Target, a DUF4406 domain-containing protein: MATVKHNCTYVSGPMSGLEDFNHPAFNAKAAELRAAGEEVINPAEFDAEIGPDQSWDTYLRRDLILLAQHCNKIVLLPGWQSSIGARLELHVAEQLGMTVVYPTGETVHHRPAGAVKLAQHREVFA

Starting minibinder: DNREELKKRFEEAFDDFEKRFENLGKDKKDFRKLLDEMISAAAKFLEEADSLGDDELEAIILHRLGGVFYEARELGLFD

Folding the sequences together gives this model.
Amino acid sequence: MATVKHNCTYVSGPMSGLEDFNHPAFNAKAAELRAAGEEVINPAEFDAEIGPDQSWDTYLRRDLILLAQHCNKIVLLPGWQSSIGARLELHVAEQLGMTVVYPTGETVHHRPAGAVKLAQHREVFA
Amino acid sequence: DNREELKKRFEEAFDDFEKRFENLGKDKKDFRKLLDEMISAAAKFLEEADSLGDDELEAIILHRLGGVFYEARELGLFD
């Protein structure tokens, strides 16, 4: 039996400045993915339980940990480029070698890049 | 101040975090507390870099934090 770590899909996208914090778009994407049989981490569902009035770093801490602990795939909603949080989530996903799905449907598969970059930096300074 | 001052503050803070991370024992509670501090600091630095329009620093912050997540996962600290 293969180890079943990191089997969830994370939904990422802009919330600030959008109607209802863009929760309808997050929830619609999560429903679509679950109907296709995927296990989904949808941050809008957690925000609904505690409300949207928390500090940005509170949401970021929760979400990055969930991404790192559970996910092998990130799905980006339209407008992700304007969201610092979504860009950070994407960067972490790339460093951890996750599959990325863009709003166009384009799918990119990554290898973990962090250890390779650190080794290169060490060699340059050595 | 300016972009150089912000970069210096960030580098000093994250160098300290990395030293504390290297000296971390096997206790996952200590790791989680340190990671929470690192993420909270990064969020603040990202807001400051954005307010200055400093895309280069933003990329540096993302890269440093992403590296921490990669190292932590390699060490089994999210398990």

All structures and binding effects here were computed rather than measured, and the predictions may be mistaken.

## Variant 1: L46M

Binder L46, in helix 2, lay against the target's W56 and I84. Replacing it with methionine was predicted to boost binding, and the variant became the parent. M46 kept I84 but left W56, to which binder E47 now made a hydrogen bond, while binder S40, A43 and L65 lost some packing. The flexible methionine may have let the helix settle more favorably, though the contacts gave no clear explanation.

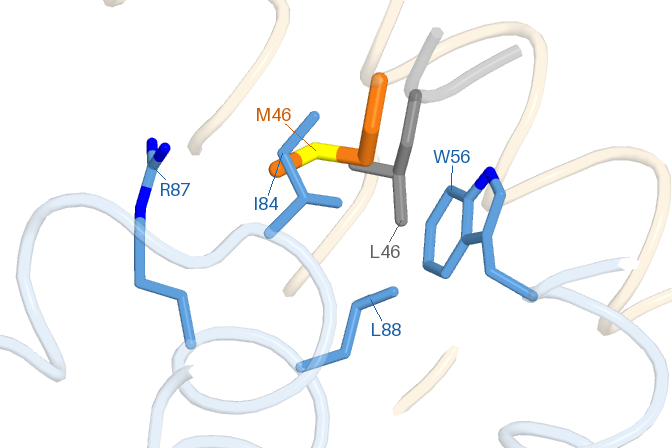
L46M near target W56, I84, R87 and L88, with the old side chain gray, the new one orange and target residues blue. These views use one predicted model apiece and draw its polar contacts as dashes; the text counts only contacts that most of the models share.

## Variant 2: G66A/F69V

In binder helix 3, G66 grazed target H91, V92 and Q95, while F69 rested on target L64, A68 and V92. The pair was predicted to diminish binding and was dropped. A66 met V92 and Q95, but V69 fell short of A68, and binder L62 lost its backbone hydrogen bond to target H91. Poorer filling at 69 or crowding at 66 could have been responsible.

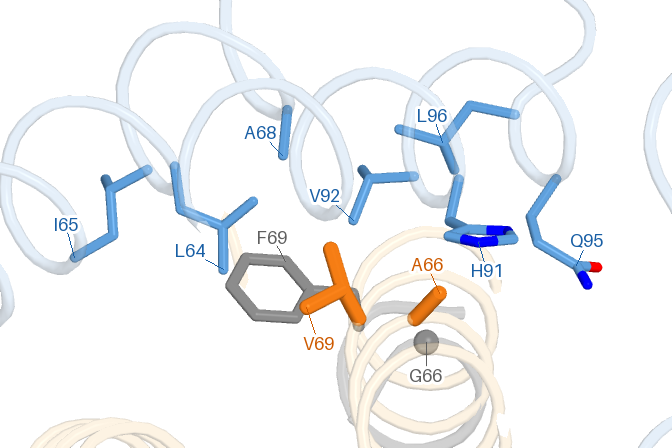
G66A and F69V among target L64, A68, H91, V92 and Q95.

## Variant 3: D36R/H63D

Binder D36 in helix 2 contacted target R61, and H63 in helix 3 only brushed target H91 and Q95. This variant was predicted to bind more tightly, and both substitutions were carried forward. R36 lay along R61 and reached target I65, while D63 formed a hydrogen bond with H91. Either arginine's long aliphatic stem or the new polar contact may have helped, the former despite placing a positive charge beside R61.

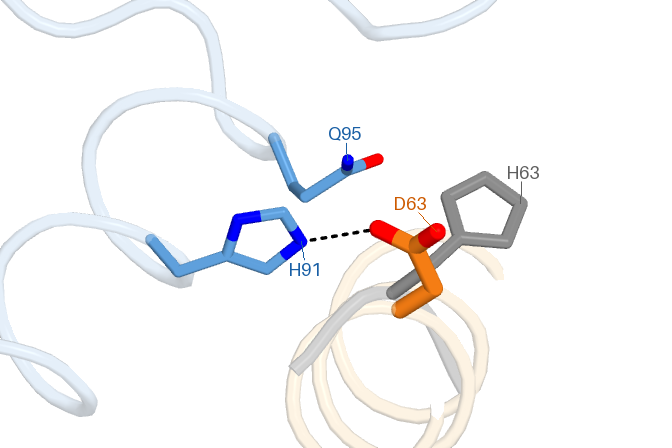
H63D beside target H91 and Q95.

## Variant 4: A43G/F69V

Binder A43 in helix 2 sat against target W56, and F69 covered target L64, A68 and V92. Shrinking both produced a large predicted loss, so the parent stayed. G43 scarcely reached W56 and V69 held only V92. Binder F78 picked up target I65, but binder S40 lost its hydrogen bond to target R61. Both substitutions removed nonpolar surface, and glycine also tends to weaken helices. F69V had now appeared in two unfavorable variants, which cast suspicion on it without isolating it.

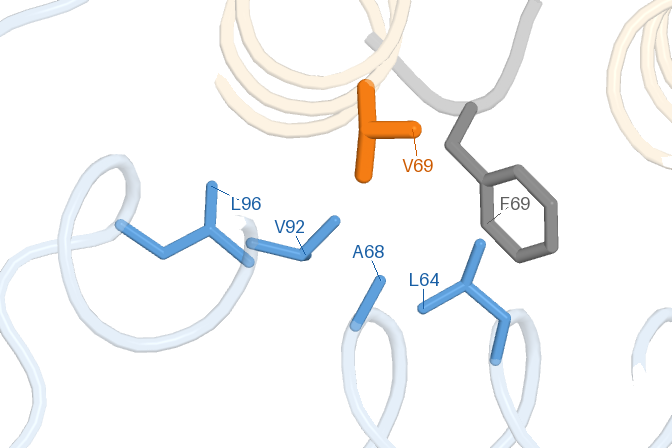
F69V facing target L64, A68, V92 and L96.

## Variant 5: R73I

Binder R73, near the end of helix 3, contacted target H6 and L96 and donated a hydrogen bond to the backbone of target A68. Isoleucine was predicted to destabilize the complex greatly and was not kept. I73 touched only L96. The lost reach and hydrogen bond may have mattered, or the bulky, β-branched side chain may have fitted this edge poorly.

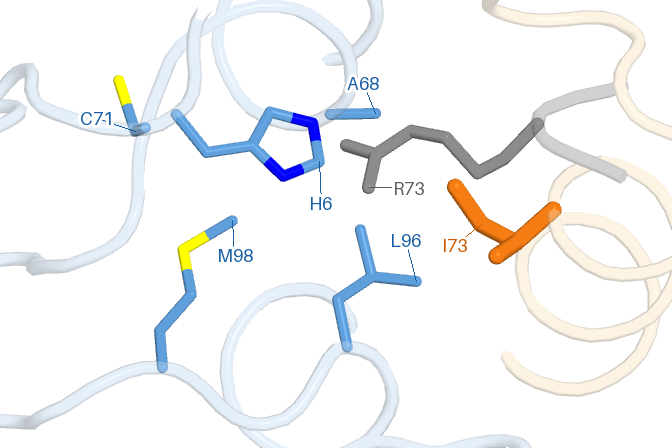
R73I amid target H6, A68, C71, L96 and M98.

## Variant 6: R32N/G66R

Binder R32 in helix 2 had only a glancing contact with target Q69, as did binder G66 with target H91 and Q95. Together the substitutions were expected to reduce affinity sharply, and they were discarded. The variant could not be placed reliably on the target, leaving no contacts to interpret. Arginine plausibly lacked room where glycine had allowed a close approach, though R32N could also have contributed.

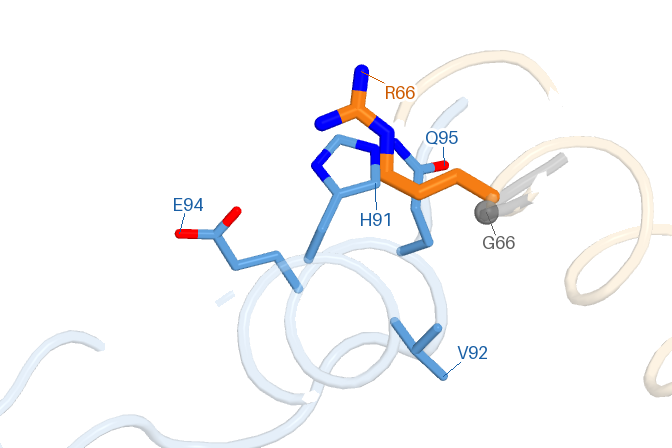
G66R, overlaid on the parent's pose, near target H91, V92, E94 and Q95.

## Variant 7: R32F/L62M

Binder R32 still only skimmed target Q69. Binder L62, in helix 3, lay on target L88 and H91 and hydrogen-bonded to H91 through its backbone. The result was a predicted gain, making this the new parent. F32 settled on target I65, and M62 added target R87 to leucine's contacts. Binder I39, A43 and D50 gained contacts with target I65, D57 and I84, respectively, although binder R73 lost its bond to the A68 backbone. Fuller coverage of nonpolar I65 was a plausible reason, but the two substitutions were not separated.

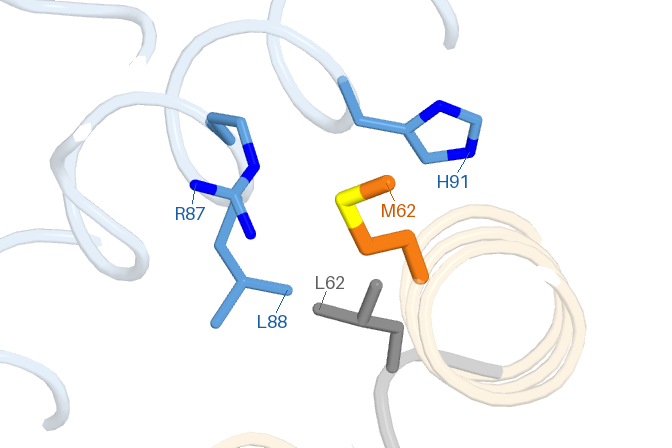
L62M against target R87, L88 and H91.

## Variant 8: E18D/E47K

Binder E18 in helix 1 had no consistent target contact, whereas E47 in helix 2 leaned on target W56 and hydrogen-bonded to it. Predicted binding was essentially unchanged, and the parent was retained. D18 stayed out of the interface, and K47 traded the hydrogen bond for packing with both W56 and target I84. Position 47 seemed to accept either charge on a long side chain.

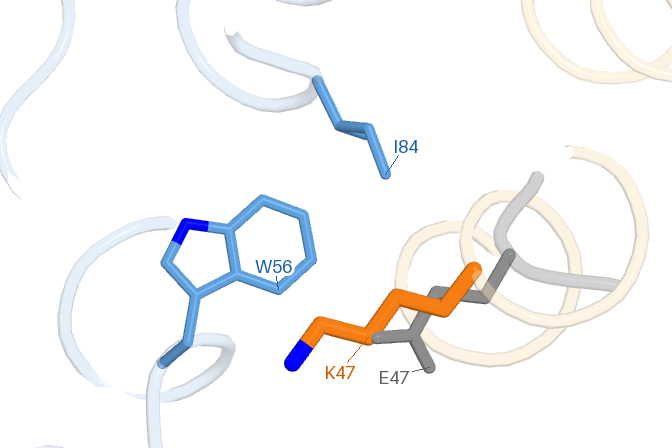
E47K next to target W56 and I84.

## Variant 9: I39Q/M46F

In binder helix 2, I39 nestled among target L60, R61, L64 and I65, while M46 touched target I84 and L88. The variant was predicted to bind far more weakly and was set aside. Q39 hydrogen-bonded to the backbone of L60 and R61 but no longer packed with L60 or I65, and F46 added target R87. Binder R36 and S40 both lost their hold on R61, and S40 its packing with target D57. A polar amide in a largely hydrophobic site was a likely cost, although the rigid ring at 46 may also have displaced the helix.

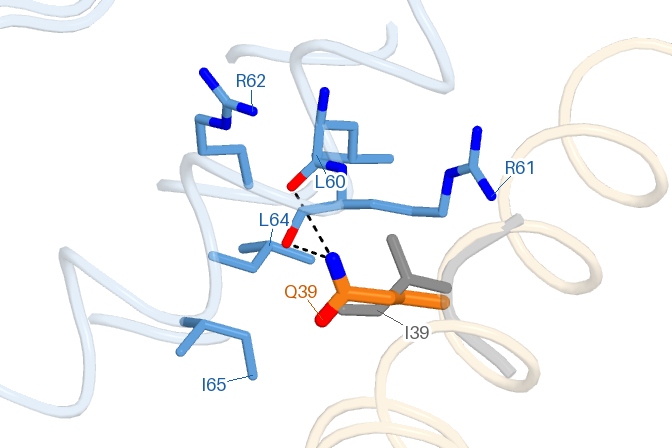
I39Q surrounded by target L60, R61, R62, L64 and I65.

## Variant 10: K19F/E58R

Binder K19 in helix 1 made no lasting target contact, and E58 in helix 3 formed a salt bridge with target R87. The substitutions were predicted to destabilize the complex, so neither was adopted. F19 remained uninvolved, while R58 put a positive charge close to R87. That switch from attraction to repulsion probably outweighed a new salt bridge between binder K44 and target D57.

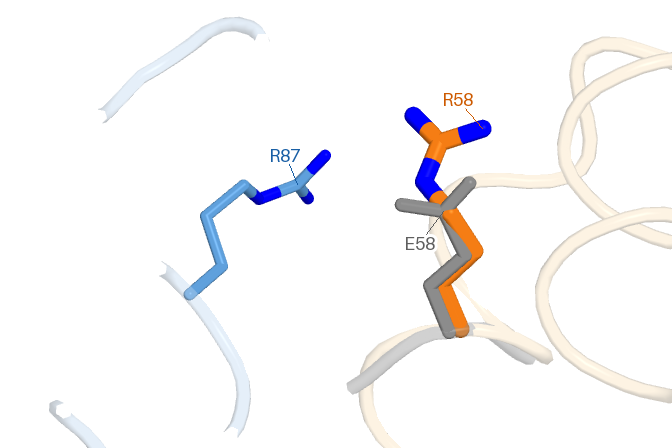
E58R opposite target R87.

## Variant 11: Y70R/D79E

Binder Y70 in helix 3 lay along the target's P112, A113 and G114 loop, hydrogen-bonding to the A113 backbone. The binder's terminal D79 touched target K5. Affinity was expected to stay about the same, and the parent remained. R70 kept contact with A113 and found a hydrogen bond to target Q95, while E79 drifted almost clear of K5. The new bond may have offset the lost packing.

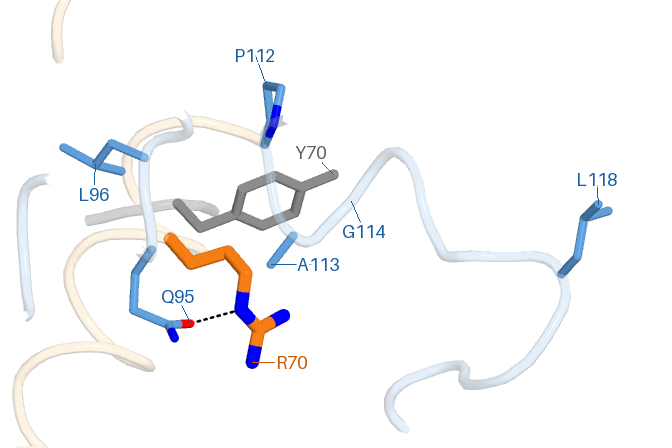
Y70R near target Q95, L96, P112, A113, G114 and L118.

## Variant 12: N23K/M62L

Binder N23 in helix 1 lacked a regular target partner, and M62 contacted target R87, L88 and H91. There was neither a predicted gain nor a loss, so the parent stood. K23 found no partner either. L62 gave up R87 but kept L88, H91 and the backbone hydrogen bond, and binder Y70 lost its bond to target A113. Since restoring leucine appeared harmless, R32F became the likelier source of the predicted gain in variant 7.

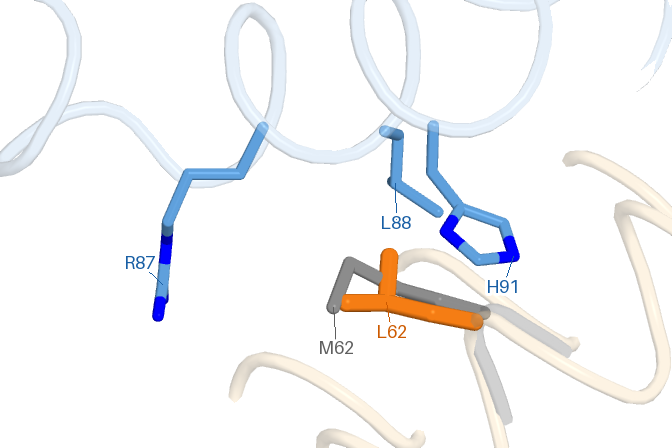
M62L alongside target R87, L88 and H91.

## Variant 13: E58D/G67A

In binder helix 3, E58 paired with target R87, and G67 lightly touched target L118. The pair left predicted stability about level and was not carried forward. D58 preserved the salt bridge, binder D50 formed another with R87, and A67 made no persistent contact. Read with variant 10, this suggested that negative charge mattered more than length at 58.

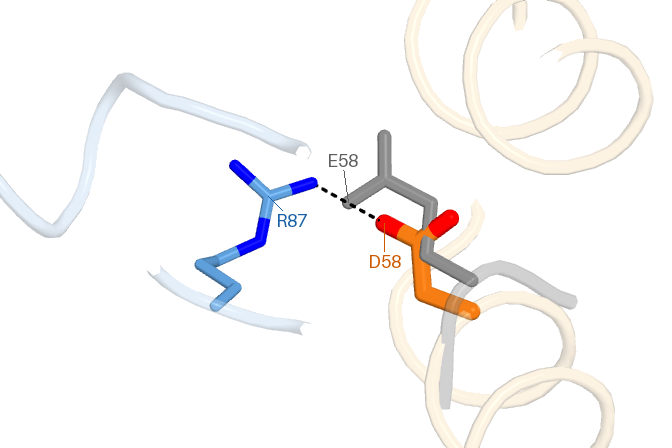
E58D facing target R87.

## Variant 14: L65A

Binder L65 in helix 3 made only marginal contact with target L64 and L88. Alanine was predicted to bind about as tightly, and the parent was kept. A65 had no consistent target contact, while binder D50 gained a salt bridge to target R87. The leucine apparently contributed little, despite its hydrophobic neighbors.

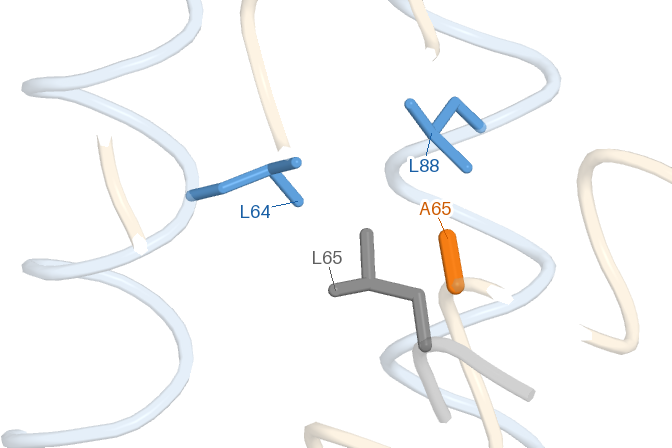
L65A near target L64 and L88.

## Variant 15: E71R

Binder E71 in helix 3 just reached target L118. Reversing its charge had little predicted effect on binding and did not displace the parent. R71 found no stable partner, the binder shifted on the target, and binder Y70 lost its hydrogen bond to target A113. Neither that bond nor the charge at 71 seemed essential.

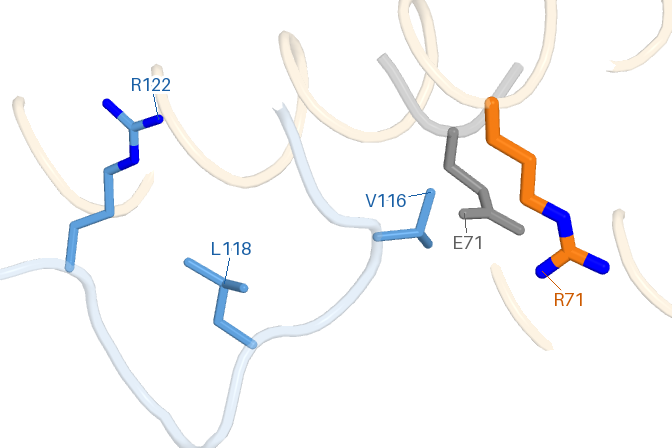
E71R in the vicinity of target V116, L118 and R122.

## Variant 16: E22Q/L35I

Binder E22 in helix 1 had no sustained target contact, while L35 in helix 2 rested on target I65. Expected affinity hardly moved, and the parent again stayed. I35 maintained the I65 contact, and Q22 touched target R122. Binder Y70 let go of target A113, while binder D50, R73 and F78 gained interactions with target R87, C71 and I65, respectively. Isoleucine presumably supplied much the same nonpolar surface as leucine.

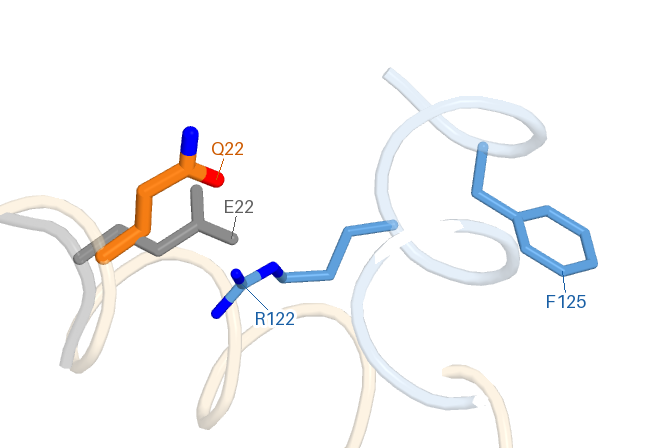
E22Q near target R122 and F125.

## Variant 17: M62S/R73S

Binder M62 covered target R87, L88 and H91. Binder R73 contacted target H6 and L96, its hydrogen bond now going to the L96 backbone. The double substitution was predicted to leave binding roughly unchanged and was not adopted. S62 retained only H91, including the backbone hydrogen bond, S73 was nearly out of reach of L96, and binder Y70 lost its bond to target A113. The contacts did not explain this tolerance. It hinted that R73I had suffered more from isoleucine's shape than from losing arginine, although the parent and the accompanying substitution differed.

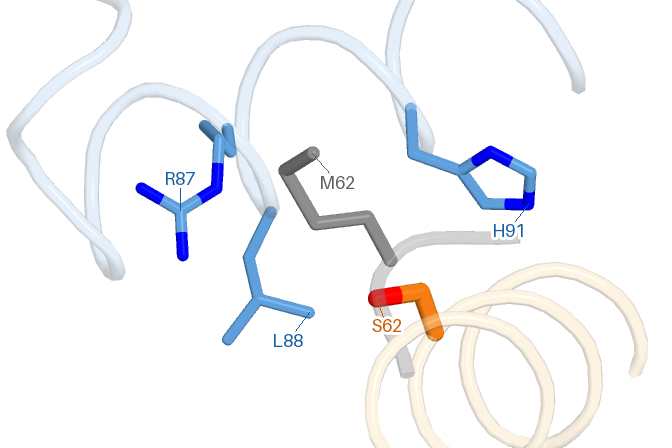
M62S beside target R87, L88 and H91.

## Variant 18: L35Q

Binder L35 lay against target I65. Glutamine alone was predicted to diminish binding severely, and it was rejected. Q35 all but lost that contact. Given that isoleucine had been tolerated, the position most likely needed a hydrophobic side chain to cover I65.

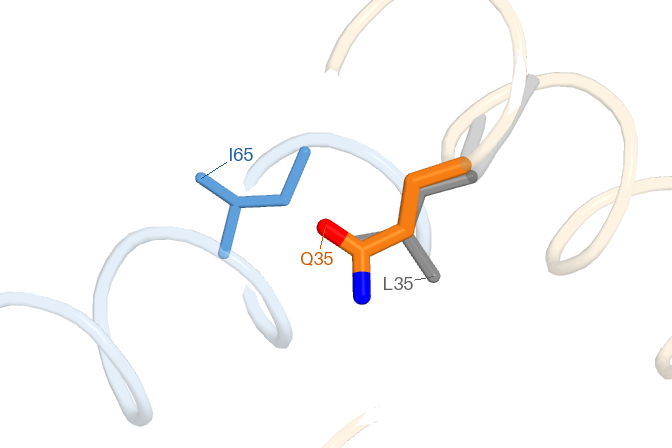
L35Q next to target I65.

## The final design

The best design was variant 7, carrying R32F/D36R/L46M/L62M/H63D. It was predicted to bind far more tightly than the starting design, with a confidently modelled interface.

Final sequence: DNREELKKRFEEAFDDFEKRFENLGKDKKDFFKLLREMISAAAKFMEEADSLGDDELEAIIMDRLGGVFYEARELGLFD

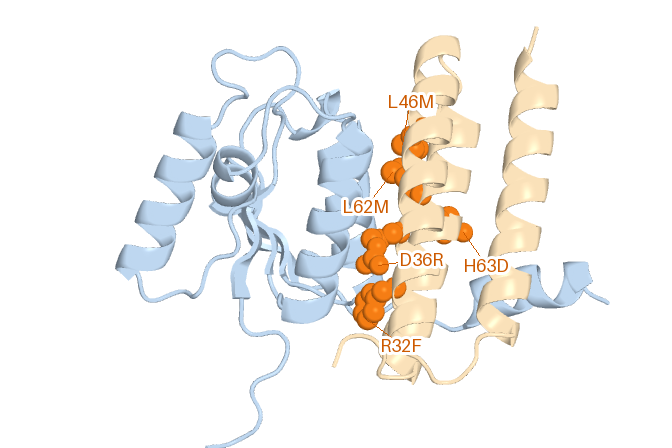
The final complex, with the target pale blue, the binder pale orange and side chains that differ from the start shown as orange spheres.

## What the predictions favored

Above all, the predictions favored nonpolar coverage of the target helix bearing L60, L64, I65 and A68. Binder F32, L35, I39 and the stem of R36 gathered around I65, while F69 bridged L64, A68 and V92. The clearest requirement was leucine or isoleucine rather than glutamine at 35. Paired substitutions pointed less firmly to a hydrophobic residue at 39, a large ring at 69 and alanine rather than glycine at 43, against target W56. Methionine was preferred to leucine at 46, beside target I84.

Among polar contacts, the predictions favored an acid at binder 58, opposite target R87. They also supported preserving the hydrogen bonds from binder S40 to target R61 and from the backbone of binder 62 to target H91, whose loss accompanied weaker predicted binding. D63 arrived with a predicted gain, but its bond to H91 was not a clear feature of the final interface.

The choices to avoid were glutamine at binder 35 and isoleucine at 73, and probably glutamine at 39, glycine at 43, positive charge at 58, valine at 69 and anything larger than glycine at 66. Binder positions 47, 62, 65, 67, 70, 71 and 79 tolerated the substitutions tried, and helix 1 showed no sign of carrying the interface.